# Reading a nanobody interface with an AlpA family regulator

The starting design is a nanobody (VHH) that sits against a largely helical surface of an AlpA family transcriptional regulator from Acinetobacter, using its three binding loops (CDR1, CDR2 and CDR3) and part of its framework.

Target sequence: MRKLRLTKKEVCYMLSIKADKLRKLIIEDETFPRPIKDGQNRQSPVYFDLNAIEAWWQSRLENSLNNYV

Starting design: DVQLVESGGGLVQAGGSLRLSCAASGFTVSEAIMYWGRQAPGKGREWVSFIFPGEGYTAYASSVKGRFTISRDNAKNTLYLQMNNLKPEDTALYYCAKLDDFSSSGIHASWGQGTQVTVSS

The two are predicted to dock like this:
């Protein structure tokens, strides 16, 4: 069954990046999907929506192909 | 190092089917983001489908969804694109690509030379 929600580690694996690059994406790229807290506490775990990550990657791929010189 | 060789293109009637292959060397296809792109004469490049590493989540451009299927054979280190119900609008040079890196400014990928698909009405 397809997983709908991803941990930070799973996102890193999916995008072939390390944790530091994921951290920079979250902080510096306003187009990157926002992490979702599993709870209201400051220390609550975060996760990412799988469909949002896929859509984000699609958009980057489209932009790269259409705008590359 | 990295080498990608596409094959399986050709001339086909509208409504027909083709299966493209991309033989890879220098890396393991199941450990990389792989995608198919295409470029029609005089037009920009567009993505067709991609597959993620591991569980192999897949996605398709809206223009091909339901007609095309991306897959891989890890034993042969080969990526495939099954194309069904082909339309004249699908006529293009089809190429496979392996993600090397990405940044805020774009995507860096290794490409094959491509295989021509021509769909006649």
């Amino acid at each position: 069954m397809r997983k709908l929600r991803l941990t930070k580690k799973e996102v890193c694996y999916m995008l072939s990046i390390k944790a530091d690059k994921l951290r920079k994406l979250i902080i510096e790229d306003e187009t990157f999907p926002r992490p979702i807290k599993d709870g209201q506490n400051r220390q609550s775990p975060v996760y990412f929506d799988l469909n949002a990550i896929e859509a984000w990657w699609q958009s980057r791929l489209e932009n790269s192909l259409n705008n590359y010189v | 190092d990295v080498q990608l060789v596409e094959s399986g293109g050709g001339l086909v009637q509208a409504g027909g089917s083709l299966r493209l292959s991309c033989a890879a060397s220098g890396f393991t296809v199941s450990e990389a983001i792989m995608y198919w792109g295409r470029q029609a004469p005089g037009k920009g490049r567009e993505w067709v489908s991609f597959i993620f590493p591991g569980e192999g989540y897949t996605a398709y451009a809206s223009s091909v969804k339901g007609r095309f299927t991306i897959s891989r054979d890890n034993a042969k280190n080969t990526l495939y694109l099954q194309m069904n119900n082909l339309k004249p609008e699908d006529t293009a040079l089809y190429y496979c690509a392996k993600l090397d890196d990405f940044s805020s400014s774009g995507i860096h990928a290794s490409w094959g030379q491509g295989t021509q698909v021509t769909v006649s009405s």

Every structure here is predicted, and every statement about binding is inferred from those structures rather than measured. Numbering runs sequentially along each chain, without an antibody scheme, and all changes are made in the binder.

Target W57 lies at the centre, surrounded by binder I33, F50, F52, L99, F102 and I107. On one side, CDR2 meets target Y13 and M14. On the other, framework W47 lies against target Q58, L61 and E62. Binder D101 forms a salt bridge with target K21.

## The loops around target W57

Variant 1. What follows from I to L at position 33 in CDR1 and L to I at position 99 in CDR3?

Result: Predicted binding is about the same, so the starting design stays. Both new side chains still touch target W57, as suits an exchange between hydrophobic isomers. Position 33 loses target L15 and binder W111 loses target L65, with no evident net cost.

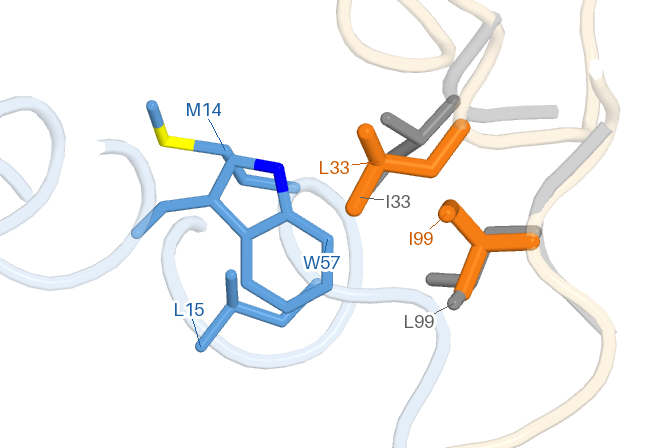
I to L at position 33 and L to I at position 99 near target M14, L15 and W57, with old side chains gray, new ones orange and target residues blue. Only one of the repeated predictions is pictured each time, with dashes for its possible hydrogen bonds; some don't hold up in repeat predictions, and the text doesn't count them.

Variant 2. How does CDR3 take S to D at position 104 with I to E at position 107?

Result: The calculation disfavors the pair. Binder S104 only grazes target R60, whereas I107 rests against target W57, R60, L61 and S64. Burying a carboxylate there may be costly, but the variant cannot be placed reliably, so its contacts are unknown.

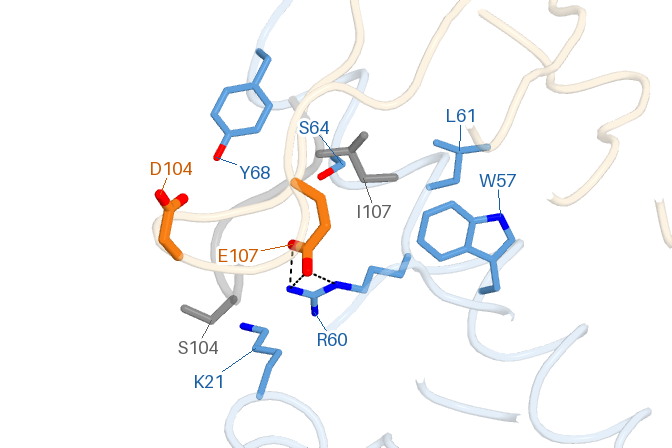
S to D at position 104 and I to E at position 107, with target W57, R60, L61 and S64.

Variant 3. What about Y to N at position 35 in CDR1 and F to R at position 102 in CDR3?

Result: These changes are predicted to diminish binding. Originally, binder Y35 covers target L61, and F102 nestles among target I17, K21, L25, W56 and W57. No dependable arrangement emerges afterward, perhaps because polar groups replace rings on mostly nonpolar surfaces.

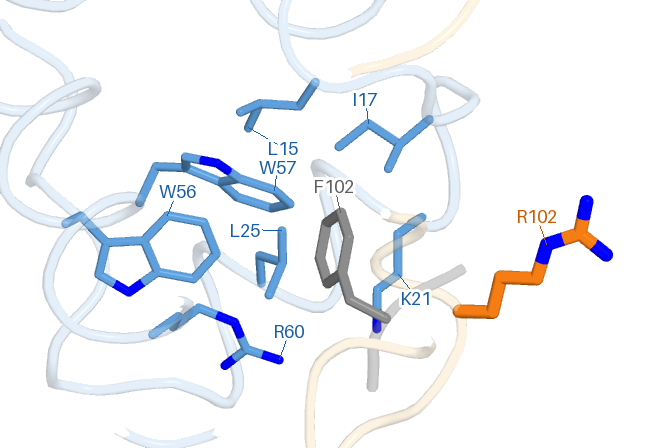
F to R at position 102, with target I17, K21, L25, W56 and W57.

Variant 4. How do P to F at position 53 in CDR2 and S to W at position 103 in CDR3 fare?

Result: They are disfavored by the calculation. Binder P53 lies on target Y13 and M14, and the backbone of S103 hydrogen-bonds to target R60. Large rings might crowd these sites, though the new geometry is too uncertain to tell.

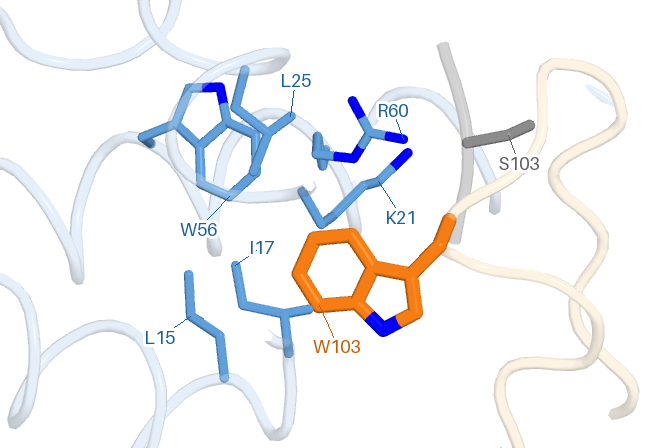
S to W at position 103, with target K21, L25, W56 and R60.

Variant 5. What is the effect of G to L at position 54 in CDR2 with F to Y at position 102?

Result: Binding is predicted to diminish. Binder G54 makes a backbone hydrogen bond to target Y13, and leucine adds bulk there, while tyrosine brings a hydroxyl to the hydrophobic site of binder F102. Either could interfere, but the model offers no trustworthy placement.

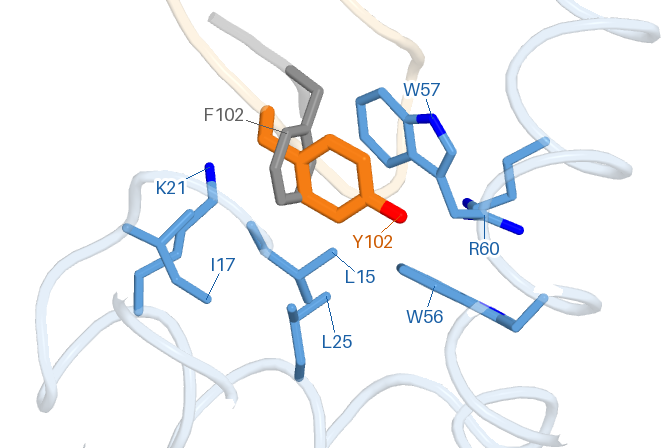
F to Y at position 102, with target L15, I17, L25, W56 and W57.

Variant 6. Within CDR3, what comes of F to I at position 102 and G to Q at position 106?

Result: The calculation prefers the starting design. Binder G106 only brushes target R60, while F102 is extensively packed. Isoleucine may fail to fill the ring's space, although the new complex is poorly defined and glutamine could also contribute.

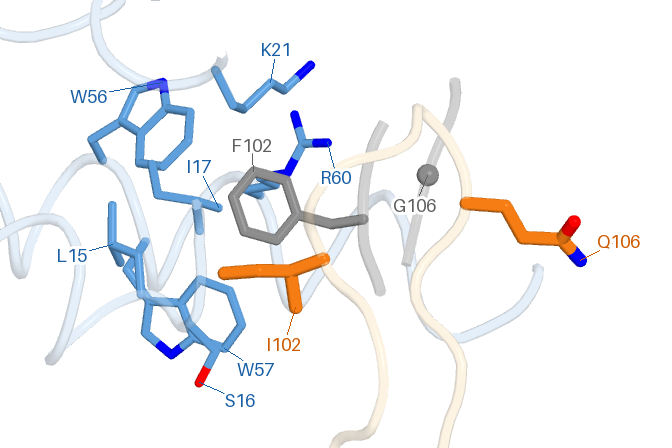
F to I at position 102 and G to Q at position 106, with target I17, W56, W57 and R60.

Variant 7. What happens with E to S at position 31 in CDR1 and I to L at position 107?

Result: The pair is neutral in the calculation and is not kept. Position 31 stays at the fringe of target S16. Binder L107 covers the same target residues as isoleucine but lacks the backbone hydrogen bond to target S64, while binder Y57 gains target M14.

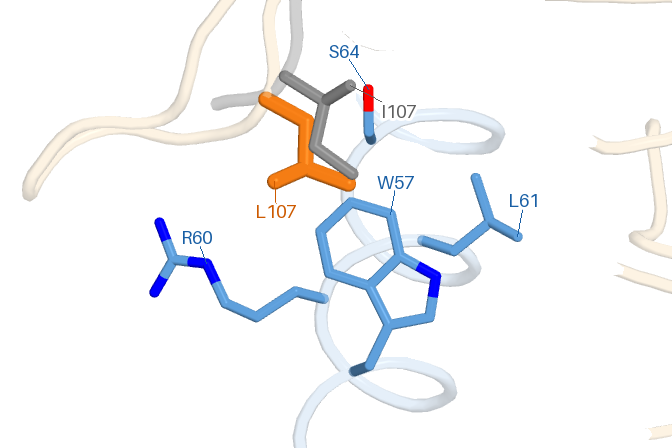
I to L at position 107, with target W57, R60, L61 and S64.

Variant 8. What does L to V at position 99 do alone?

Result: It is predicted to boost binding, and this becomes the best design so far. Both residues lean on target W57, so the contacts do not explain the gain. The shorter valine may fit more comfortably beside the indole ring.

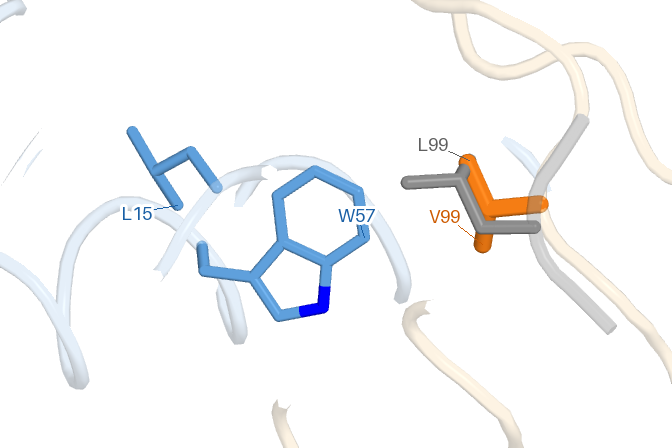
L to V at position 99, with target L15 and W57.

## CDR3 and the neighbourhood of target R60

Variant 9. With binder V99 in place, how do F to W at position 102 and S to P at position 105 fare?

Result: Predicted binding diminishes. Binder W102 misses target L15 and W57, both of which phenylalanine reaches in the best design so far. Binder P105 gains packing on target W57, R60 and L61, but I107 loses target W57 and R60, and the D101 salt bridge disappears. The bigger ring, the rigid proline or both may be rearranging the loop.

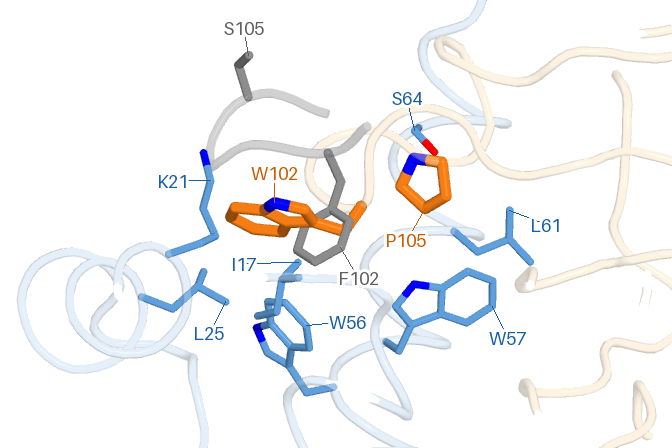
F to W at position 102 and S to P at position 105, with target K21, W56, W57 and L61.

Variant 10. What about S to T at position 105 and G to E at position 106?

Result: The calculation sees little difference, and neither change is retained. Binder T105 still only skims target R60, and E106 finds no stable partner, suggesting peripheral positions. Binder S104 gains target D29, while I107 loses its backbone hydrogen bond to target S64.

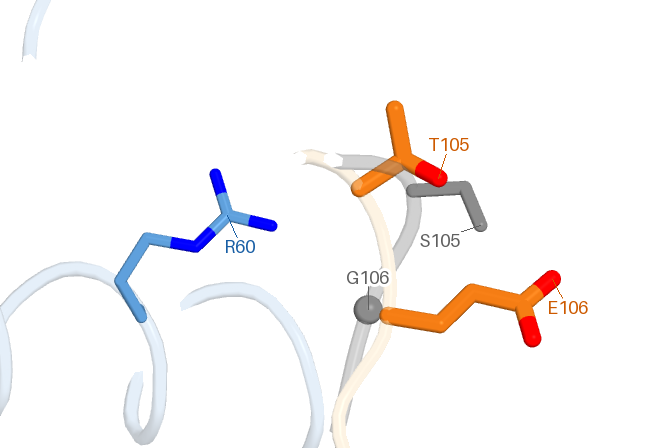
S to T at position 105 and G to E at position 106, with target R60.

## The aromatic face and the adjoining CDR1 loop

Variant 11. In CDR2, what follows from F to I at position 50 and F to L at position 52?

Result: The pair is predicted to diminish binding greatly. Binder F50 covers target W57 and Q58, and F52 spans target M14, E54 and W57. Smaller aliphatic groups probably cannot replace both broad rings, though no reliable bound structure is available to check.

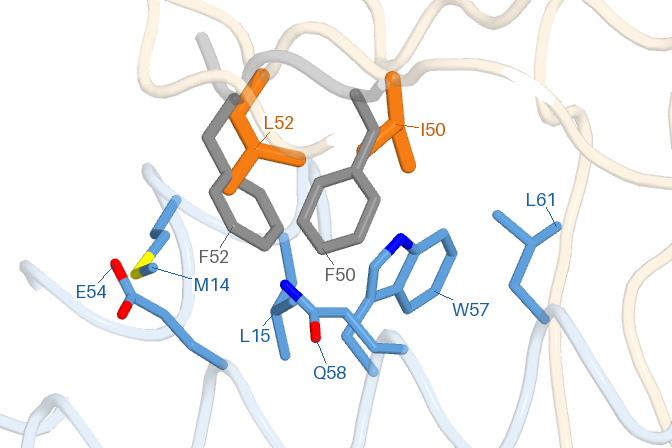
F to I at position 50 and F to L at position 52, with target M14, E54, W57 and Q58.

Variant 12. How does the design respond to Y to W at position 35 and I to V at position 107?

Result: Predicted binding holds roughly steady, so the best design so far stands. The larger binder W35 reaches target L65 as well as L61, while the smaller V107 lets go of target L61. The gain and loss may offset each other.

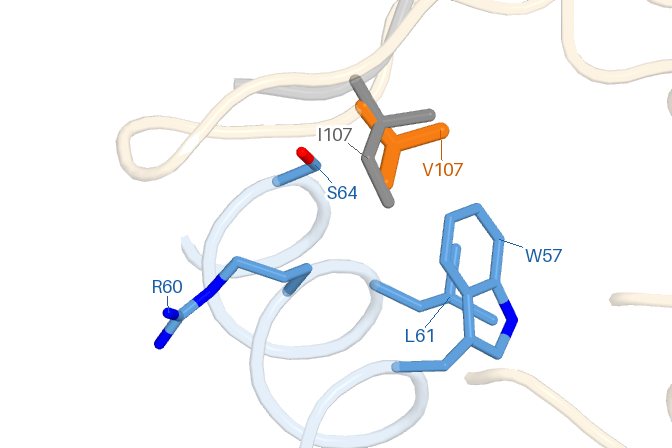
I to V at position 107, with target W57, R60, L61 and S64.

Variant 13. What is the effect of A to T at position 32 in CDR1?

Result: The change is essentially neutral in the calculation and is left behind. Either residue makes only glancing contact with target S16, so this side chain probably contributes little.

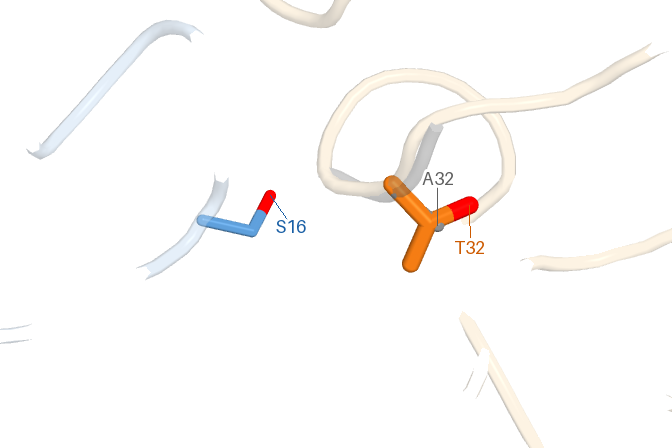
A to T at position 32, with target S16.

Variant 14. What comes of F to L at position 52 with Y to F at position 57, both in CDR2?

Result: This combination is disfavored by the calculation. Binder L52 keeps target M14 and W57 but loses E54, and binder F57 trades target M14 and L50 for E54. Hydrogen bonds to target E62 and S64 also vanish, suggesting that even conservative changes can shift the wider interface.

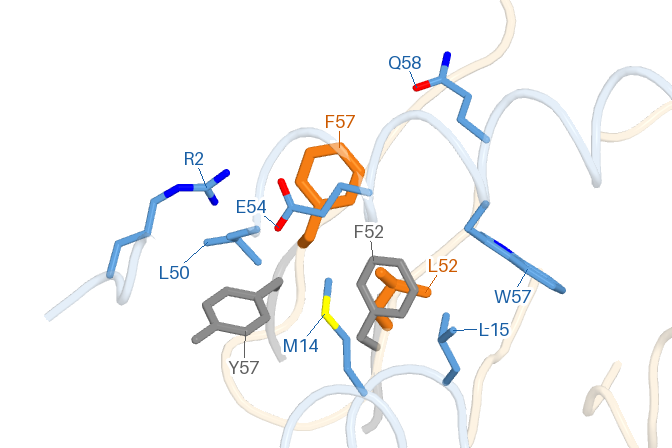
F to L at position 52 and Y to F at position 57, with target M14, L50, E54 and W57.

## Target Y13 to S16 and the nearby hydrophobic surface

Variant 15. How do E to Q at position 31 and P to F at position 53 fare?

Result: Together they are predicted to diminish binding. Position 31 loses the backbone hydrogen bond to target S16 that it makes in the best design so far. Binder F53 touches target Y13 and S16 and bonds backbone to backbone with M14, but binder F102 loses target L25. Accommodating the ring may cost packing elsewhere.

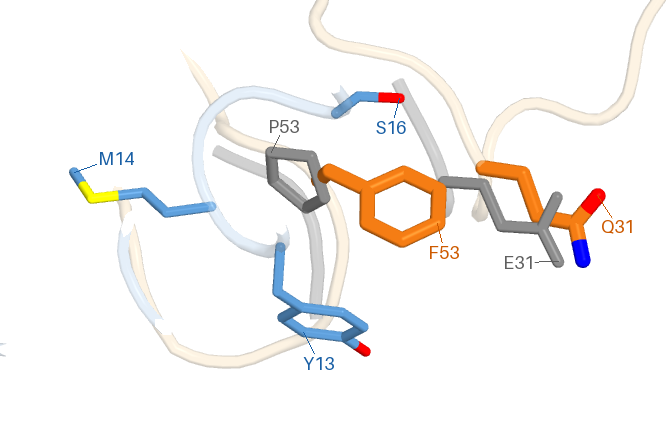
E to Q at position 31 and P to F at position 53, with target Y13, M14 and S16.

Variant 16. What happens with I to N at position 33 and S to D at position 103?

Result: The calculation favors the pair, and both are carried forward. Binder N33 keeps target W57 and exchanges packing on target L15 for hydrogen bonds to S16 and the M14 backbone, while binder E31 loses its bond to target S16. Binder D103 retains the backbone bond to target R60 and may complement its positive charge. Neither change can be credited alone.

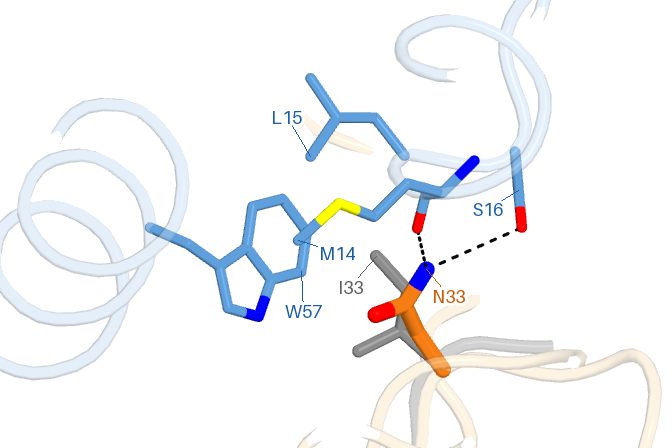
I to N at position 33, with target M14, L15, S16 and W57.

Variant 17. What does F to Y at position 102 do by itself?

Result: It is predicted to diminish binding. Binder Y102 keeps target L25, W56 and the backbone bond to K21, and reaches R60, but loses packing on target L15, I17, K21 and W57. The hydroxyl probably keeps the ring from settling into this hydrophobic pocket.

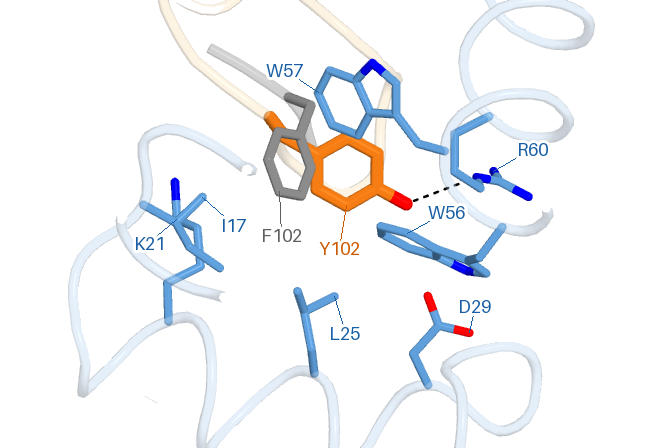
F to Y at position 102, with target I17, K21, L25, W56, W57 and R60.

Variant 18. What about P to A at position 53 and I to L at position 107?

Result: A large boost in binding is predicted, making this the best design so far. Binder A53 touches target S16 and bonds backbone to backbone with target M14, plausibly through the amide hydrogen that proline lacks. Nearby, binder N33 switches from the backbone of target M14 to that of L15, E31 regains target S16, and G54 loses its bond to target Y13. Binder L107 keeps isoleucine's contacts. The visible differences cluster around position 53, but the alanine is not tested alone.

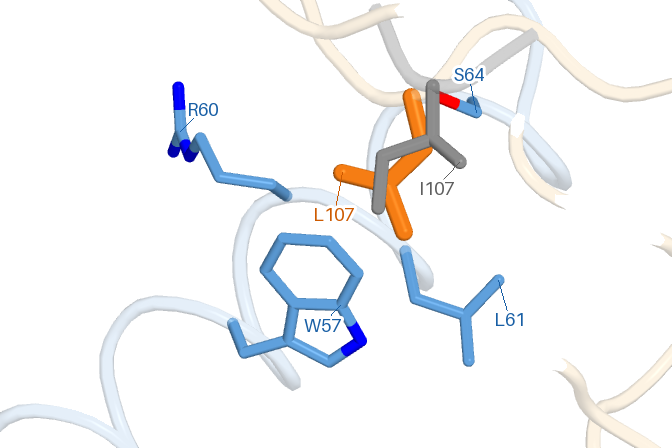
I to L at position 107, with target W57, R60, L61 and S64.

Variant 19. How does CDR2 take G to Y at position 54?

Result: The calculation strongly disfavors it. Glycine now only brushes target Y13, whereas tyrosine lies against target E10, Y13 and M14 and hydrogen-bonds to E10. However, binder N33 reverts to the target M14 backbone, E55 loses target Y13, and W47 loses target L65. The loop may need glycine's small size or backbone freedom more than extra contacts.

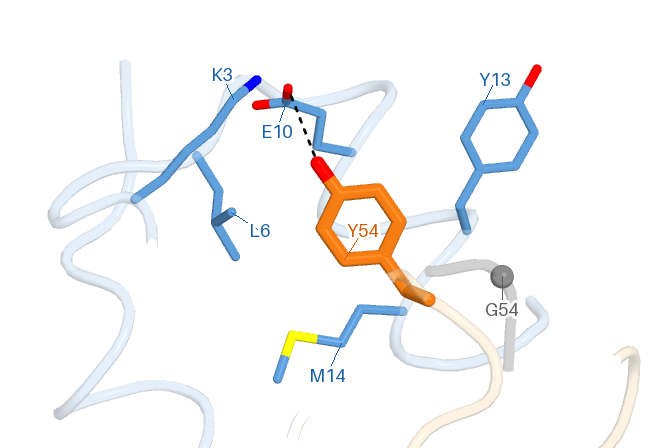
G to Y at position 54, with target E10, Y13 and M14.

## What this target wants from a binder

The best design overall is variant 18, strongly favored over the start by the calculation. It differs from the start by carrying N33, A53, V99, D103 and L107.

Final design: DVQLVESGGGLVQAGGSLRLSCAASGFTVSEANMYWGRQAPGKGREWVSFIFAGEGYTAYASSVKGRFTISRDNAKNTLYLQMNNLKPEDTALYYCAKVDDFDSSGLHASWGQGTQVTVSS

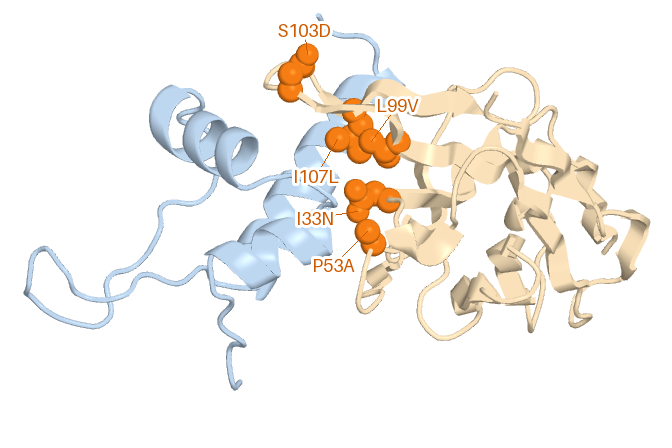
The final complex, with the target pale blue, the binder pale orange and side chains that differ from the start as orange spheres.

The predictions favor a closely fitted hydrophobic core around target W57: phenylalanine at binder positions 50, 52 and 102, a compact valine at 99, and an aliphatic residue at 107. Binder W47, Y57 and an aromatic residue at 35 extend that surface, and D101 pairs with target K21. Along target M14 to S16 they favor hydrogen bonding, supplied by binder N33 and the A53 backbone, although those residues arrive together with D103 and L107, respectively.

The predictions argue against replacing binder F102, even with tyrosine, and against bulk at position 54. Paired changes also caution against shrinking the CDR2 rings, placing a large ring at 53 or putting a charge at 107. Peripheral positions 32, 105 and 106 tolerate the changes tried, with no predicted gain.